The target was a DUF192 domain-containing protein from Betaproteobacteria.

Target sequence: MLRACFTVLLIISVLNTAGAENQQLPIMKLSILDHVITVELADTASARMIGLMHRRNLPKNSGMLFVFPAPGIHCMWMKDTVIPLSVAFLDKTGKIINLAEMASETLAPHCSTSAARYALEMNSGWFAARKIKVGDRMIGL

Starting minibinder sequence: MSVRDEMKEAMKEFLEFLEKNNIKDKKERFELYKEFLKENSDLIDEFQASGPTEEEAKEFMEFIAKALE

Predicted structure:
């Protein structure tokens, strides 16, 4: 009798975990130089402070858009972040302020060089491969 | 008092909590860190919106590094 109840609970528990992949953060589509990207939106303190920690991979045109509560000098790092990333810091209009390549698990901070409202993290080399530069604008904000 | 003083106090209390309870497992520290972020979400947003200095931002990053050791 107890074994039958245990088996039913295990089946229900497994079914309840299905399809939870997109429920953690909102998803947005954006573009830069006509390159469409899909980003997870990190617009809460919890989402920003966790970022892409422990993420094992990121689809080619997927990233994370960090939305800071106010324009300012903001810093990013790779604490517990096991995939290498590129970061673009964006002003309030979506214009790229500065870019950096960030090696996995490194603690050296990478900061915006002027007031940023957003940071966009993509797979390492994503911006360079598409000739995206300082001054280019993200569309879809 | 100030959002900066409240943030420093919250960070100190969390690190003391980890030490007092002898929490050394990295996975357990990460789960507790996520709870800390949830409990202090408004304070962290207010701190970040206040325009923290580079030194204050580095102090917050050092806290995260210690918490997730």
């Amino acid at each position: 009798m107890l074994r039958a109840c245990f088996t039913v609970l295990l089946i229900i528990s497994v079914l309840n975990t299905a399809g939870a992949e997109n429920q953690q953060l909102p998803i947005m589509k954006l573009s830069i130089l006509d390159h469409v990207i899909t980003v997870e939106l990190a617009d809460t303190a919890s989402a920003r402070m966790i970022g892409l920690m422990h993420r094992r991979n990121l689809p080619k045109n997927s990233g994370m858009l960090f939305v800071f509560p106010a324009p300012g000098i903001h810093c990013m790092w790779m604490k517990d972040t096991v995939i290498p990333l590129s970061v673009a810091f964006l002003d309030k209009t979506g214009k790229i302020i500065n870019l950096a390549e960030m090696a996995s698990e490194t603690l050296a901070p990478h900061c915006s060089t002027s007031a940023a409202r957003y940071a966009l993290e993509m797979n390492s080399g994503w911006f360079a491969a598409r000739k995206i530069k300082v001054g280019d604008r993200m569309i879809g904000l | 008092m100030s959002v900066r003083d409240e943030m420093k106090e919250a960070m100190k209390e969390f690190l003391e909590f980890l030490e007092k309870n002898n929490i050394k497992d990295k996975k357990e520290r990460f789960e507790l860190y996520k709870e800390f972020l949830k409990e202090n979400s408004d304070l962290i947003d207010e701190f970040q919106a206040s325009g923290p200095t580079e030194e204050e931002a580095k102090e917050f990053m050092e806290f995260i590094a210690k918490a997730l050791e």

All structures and changes in binding described here came from prediction, not from measurement.

The first trial combined F30H and K34P in helix 2 of the binder, where F30 lay against target H54 and K34 against target I50. The pair was disfavored by the calculation, and the starting design remained the incumbent. The variant could not be placed reliably on the target. Proline lacks the backbone NH needed for helical hydrogen bonding and may have distorted the helix, but its effect could not be separated from that of the more polar ring at position 30.

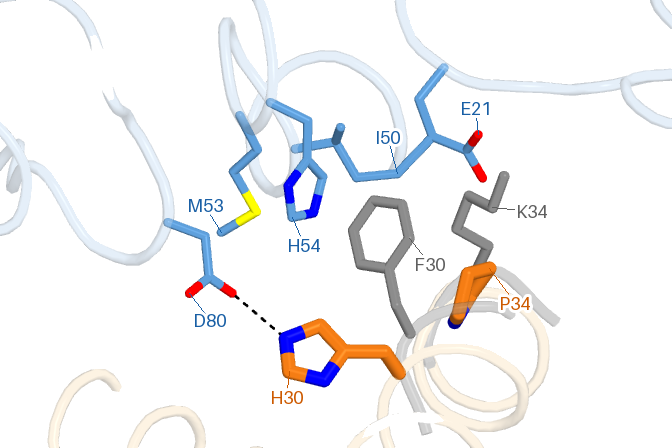
Binder substitutions F30H and K34P near target I50 and H54, with old side chains in gray, new ones in orange and target residues in blue. In every panel, a dashed line is a polar contact in that particular model; only those that persist from model to model count as bonds in the text.

Trial 2 introduced F60H and A65L into binder helix 3. F60 had contacted target M49, and A65 target W77. The variant scored about level with the incumbent and was not retained. In a shifted pose, L65 reached target K79 and L107 as well as W77, while H60 only grazed M49. Binder F30 and Y33 gained contact with target I50, but Y33 lost its hydrogen bond to the M49 backbone and binder M61 left target C75. Gains and losses may have cancelled.

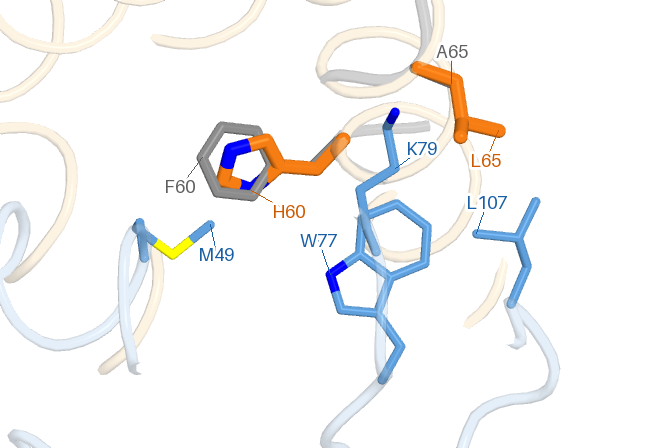
F60H and A65L with target M49, W77, K79 and L107, the old binder superimposed on the new pose.

Trial 3 made K58M and M61F in the same helix. K58 had no lasting contact with the target, whereas M61 rested on target C75, W77 and P109. Predicted affinity was higher, and the variant became the incumbent. M58 now met P109, F61 added target M76 to the partners of the old methionine, and binder D45 gained contact with target P69. These largely nonpolar target loops probably suited an aromatic ring and an uncharged neighbor, although neither substitution could be credited alone.

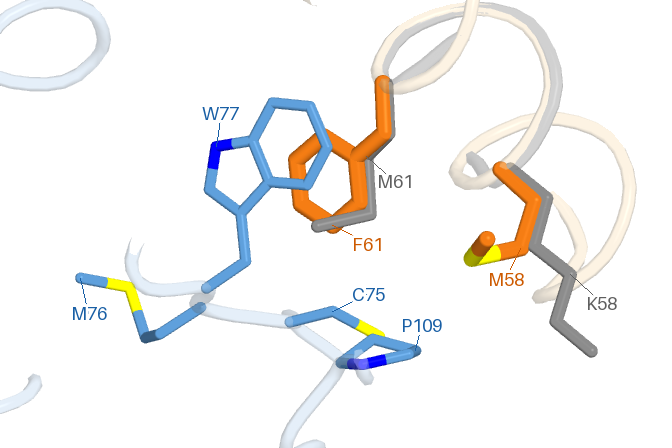
K58M and M61F with target C75, M76, W77 and P109, the old binder superimposed on the new pose.

In trial 4, S41W replaced a helix 2 serine that just brushed target A45. The variant scored far below the incumbent, and no dependable model of its complex emerged. Position 41 lay between the binder's interface residues L37 and I44, where there was probably too little room for an indole ring.

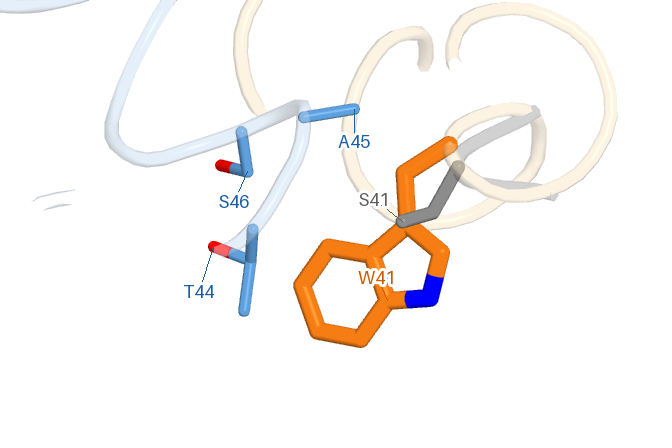
S41W beside target T44, A45 and S46, the variant superimposed on the earlier design's pose.

Trial 5 tested F61K, exchanging the ring that contacted target C75, M76, W77 and P109 for a flexible, positively charged chain. This was expected to reduce affinity greatly. The binding geometry was left uncertain, but a likely cost was that lysine gave up the aromatic surface and brought a charge to a patch with no acidic partner.

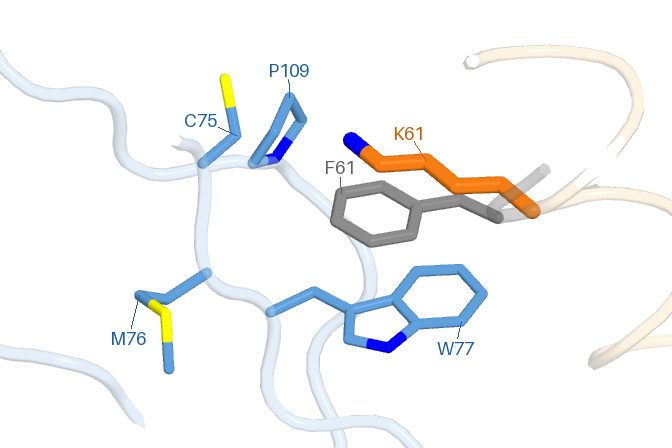
F61K with target C75, M76, W77 and P109.

Trial 6 returned to binder K34, which leaned on target I50, with the single substitution K34V. Predicted affinity was lower. Valine still touched I50, but the pose moved and binder Y33 lost its hydrogen bond to the backbone of target M49. That bond had also disappeared in trial 2 without a net penalty, so it was at most a partial explanation. Valine, like the proline tried earlier, suits a helix less well than lysine, whose long aliphatic stem may also have fitted I50 better.

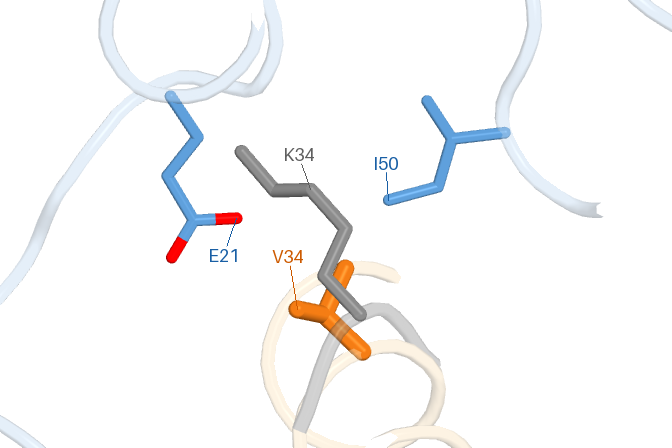
K34V with target E21 and I50.

In trial 7, F61I put a branched aliphatic side chain in place of the ring lying on target C75, M76, W77 and P109. The calculation disfavored it. Of those partners I61 kept only W77, and the hydrogen bond from binder Y33 was lost, though binder A65 gained contact with target L107. Hydrophobicity alone appeared insufficient, as isoleucine lacked the reach to span the patch.

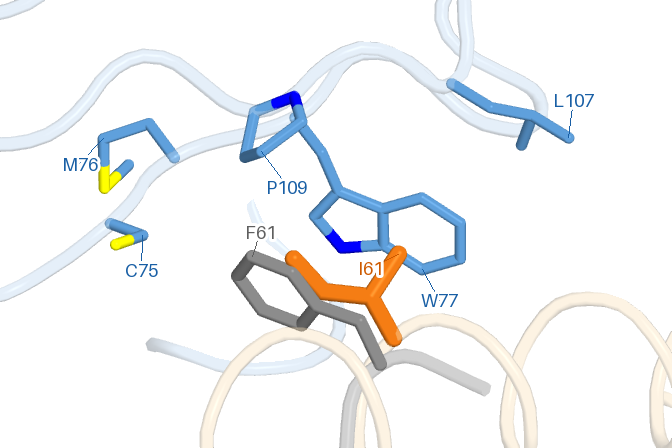
F61I with target C75, M76, W77, L107 and P109.

Trial 8, F61E, offered a carboxylate to the same target residues that F61 covered. The variant scored far below the incumbent and had no well-defined bound position. Charges of both signs had now fared worse than isoleucine, which suggested that the problem was the cost of stripping water from any charged group at this site.

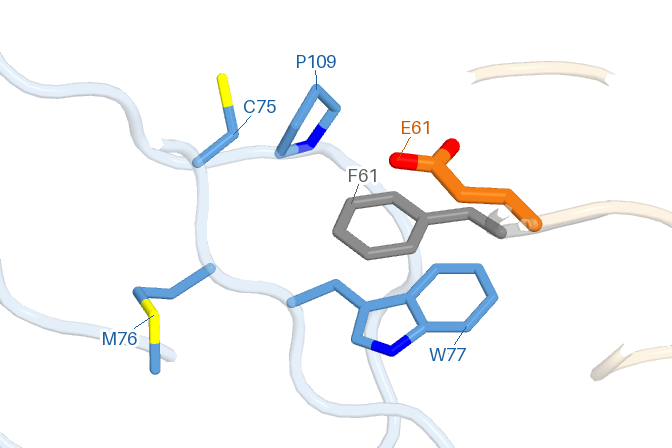
F61E with target C75, M76, W77 and P109.

Trial 9 paired E28D in helix 2 with L68F near the end of helix 3. E28 made no persistent target contact, while L68 sat against target M53 and K79. Predicted affinity was much lower, and the complex was too uncertain for contacts to be assigned. Phenylalanine may have been too bulky for the site, or aspartate, a poorer helix former than glutamate, may have weakened the binder's fold. The trial did not distinguish these possibilities.

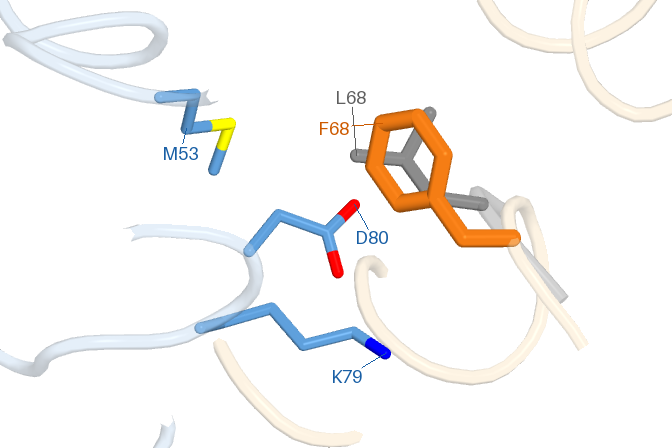
L68F with target M53, K79 and D80.

In trial 10, I64T placed a smaller, more polar residue at a helix 3 position that touched target W77. The substitution was favored by the calculation and joined K58M and M61F in the incumbent. T64 stayed against W77, and the differences appeared elsewhere. Binder E6 formed a salt bridge with target R3 and binder F30 met target I50, while the Y33 hydrogen bond and the contact of F61 with target P109 were lost. The smaller side chain may have let the binder settle differently, but the local contacts did not explain the gain.

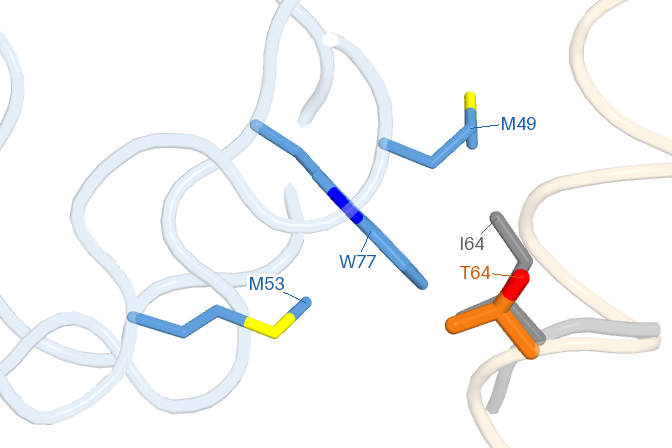
I64T with target M49, M53 and W77.

Trial 11 tested L37I at a helix 2 leucine nestled among target S46, M49 and I50. The variant scored below the incumbent. I37 retained S46 and M49 but traded I50 for target A45. Contacts between binder E35 and target V14, and between binder L68 and target M53, also disappeared. Because leucine and isoleucine are isomers, the likely cause was shape: branching nearer the backbone seemed to fit this target helix less well.

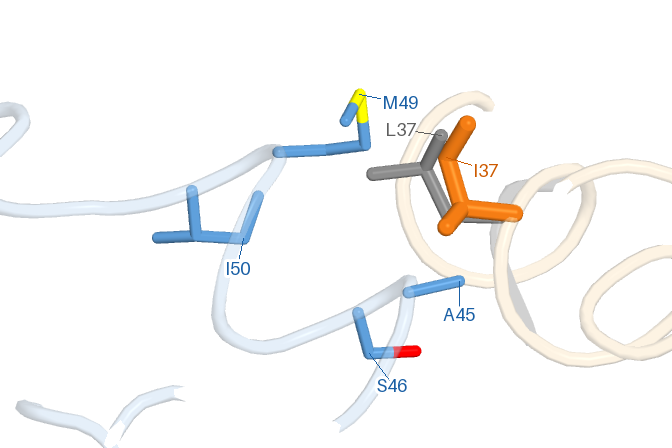
L37I with target A45, S46, M49 and I50.

Trial 12 made E54I in helix 3, where the glutamate had lain against target C111. The substitution was expected to enhance affinity and was carried forward. I54 kept C111 and extended to target I73 and C75. An aliphatic side chain probably matched this nonpolar surface better than a carboxylate did, enlarging the hydrophobic face formed by binder M58 and F61 on the following turns.

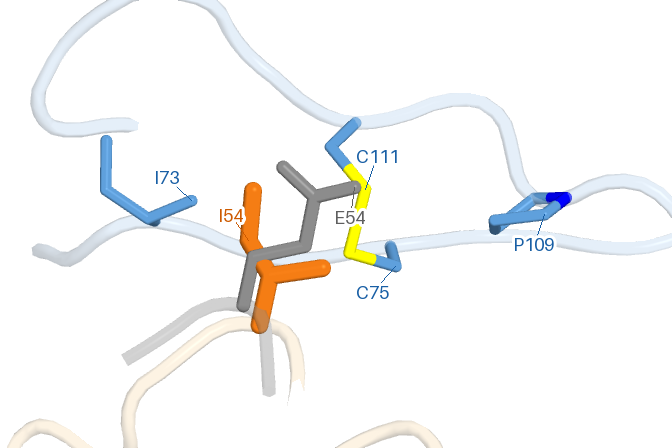
E54I with target I73, C75, P109 and C111.

Trial 13 applied L37I to the incumbent that now carried I54, again altering the leucine beside target S46, M49 and I50. Predicted affinity was lower. I37 once more exchanged I50 for A45, and this time binder F61 lost contact with target M49. The same local change in both backgrounds strengthened the inference that the site preferred the shape of leucine.

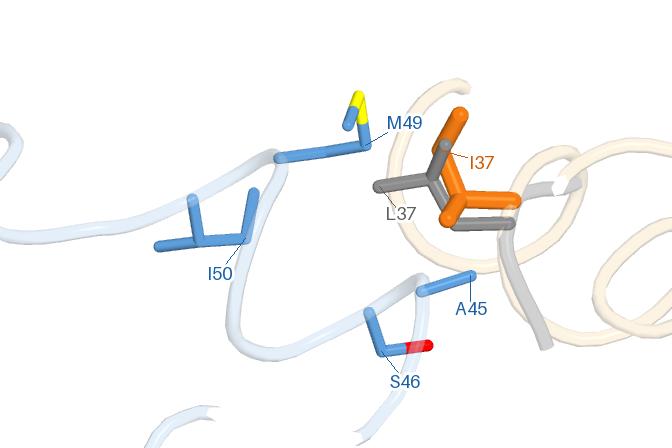
L37I shown against target A45, S46, M49 and I50.

In trial 14, A49D replaced a helix 2 alanine that rested on target P69. The calculation strongly disfavored it. D49 merely skimmed target P69 and A70, and the losses spread to helix 3, where I54 parted from target C75 and C111, and F61 from target M49. A methyl group can sit close against a proline ring, whereas a larger, hydrated carboxylate may have held the binder away.

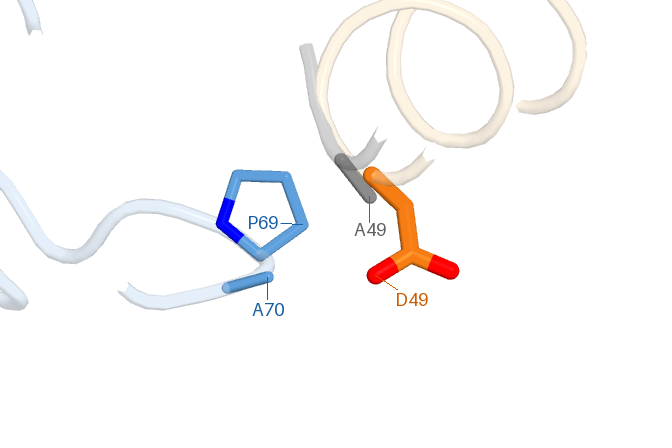
A49D with target P69 and A70.

Trial 15, E35Q, removed the charge from a helix 2 residue in contact with target S13. Predicted affinity was essentially unchanged, and the incumbent was kept. Q35 lay against the adjacent target V14 instead. The negative charge apparently contributed little, since an amide of similar size served about as well.

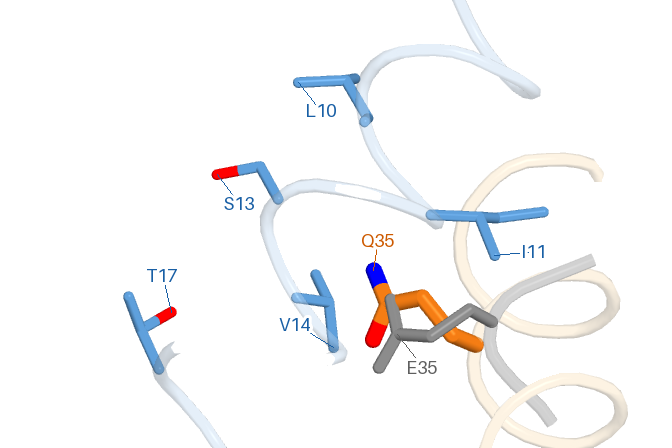
E35Q with target L10, I11, S13, V14 and T17.

Trial 16 combined E35Q with F17Y in helix 1. F17 had contacted target T7 and I11, and E35 target S13. The calculation neither favored nor disfavored the pair, which was not adopted. Y17 lay against target F6, while Q35 made only glancing contact with target L9 and V14. Since E35Q alone had been neutral, the added hydroxyl seemed to be tolerated, perhaps because the ring found another partner on the same target helix.

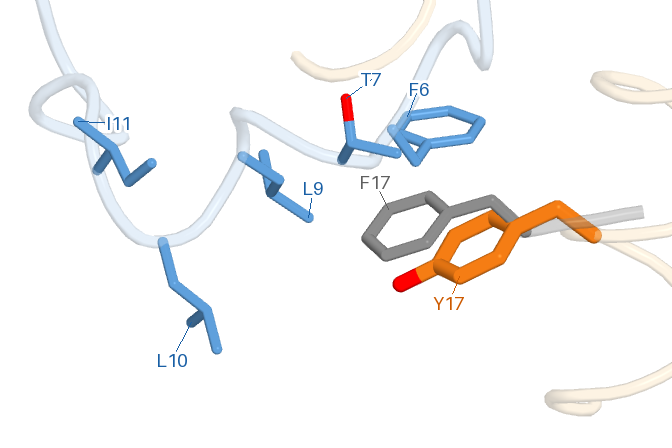
F17Y with target F6, T7, L9, L10 and I11.

In trial 17, F60M changed the helix 3 ring that bordered target M49. The variant scored on a par with the incumbent, so F60 stayed. M60 preserved the M49 contact, although binder F30 and Y33 no longer reached target I50. A flexible nonpolar chain could apparently stand in for the ring here.

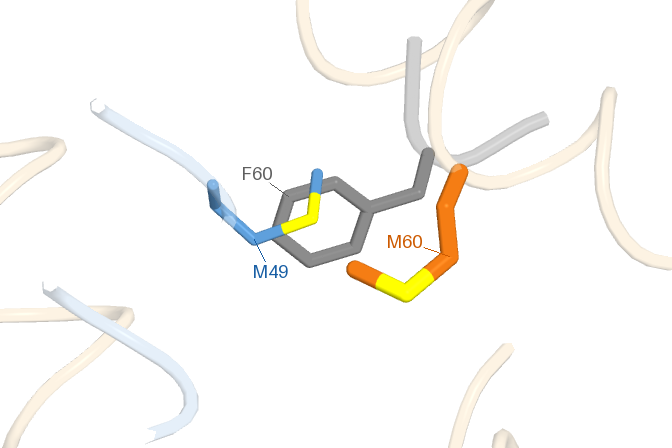
F60M with target M49.

Trial 18 made F14I in helix 1, where the phenylalanine lay against target F6 and L10. The substitution was expected to reduce affinity sharply, and no trustworthy bound arrangement was obtained. The shorter, β-branched isoleucine may have been unable to bridge those residues, although disruption of the binder's own packing was also possible.

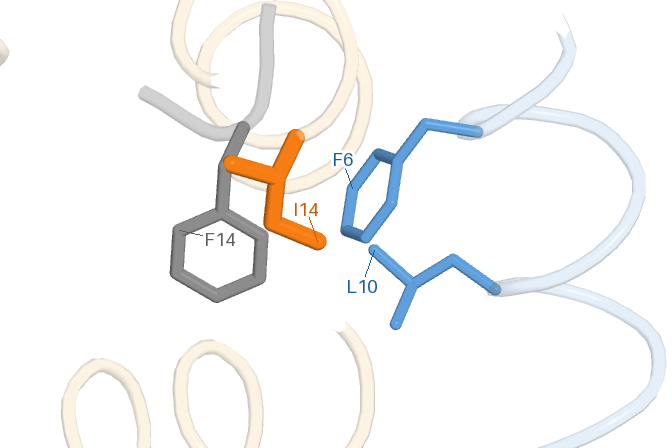
F14I with target F6 and L10, the variant superimposed on the earlier design's pose.

The best design overall was therefore the incumbent from trial 12, carrying E54I, K58M, M61F and I64T. It scored far above the starting design, and its interface was predicted with confidence.

Final minibinder sequence: MSVRDEMKEAMKEFLEFLEKNNIKDKKERFELYKEFLKENSDLIDEFQASGPTIEEAMEFFEFTAKALE

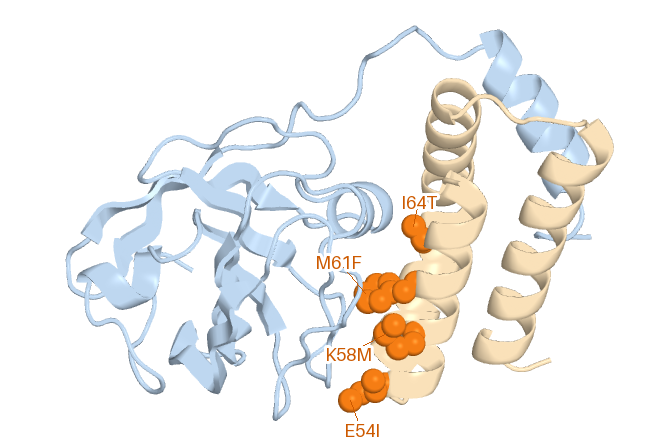
The final complex, with the target in pale blue, the binder in pale orange and the side chains that differ from the start as orange spheres.

Against this target, the predictions favored a largely nonpolar face on binder helix 3, covering target I73, C75, M76, W77, P109 and C111. Phenylalanine was preferred at position 61, supported by isoleucine at 54 and by methionine at 58, which was never tested alone. Threonine scored above isoleucine at 64, so greater hydrophobicity was not always an advantage. Binder L68 completed this face against target M53 and K79.

On helix 2, the favored design held the target's S46, M49 and I50 with leucine at 37, flanked at I50 by F30, Y33 and a lysine at 34. It kept small residues at 41 and 49. Binder D45 and Q48 supplied a salt bridge and a hydrogen bond to target R48, though neither was varied. On helix 1, phenylalanine was preferred at 14, against target F6 and L10. Binder positions 17, 35 and 60 accepted conservative substitutions without predicted benefit.

The predictions weighed most heavily against a charge at binder position 61, aspartate at 49, tryptophan at 41, isoleucine at 14 and the combination of E28D with L68F. They also argued for avoiding F30H together with K34P, and β-branched replacements at 34, 37 and 61.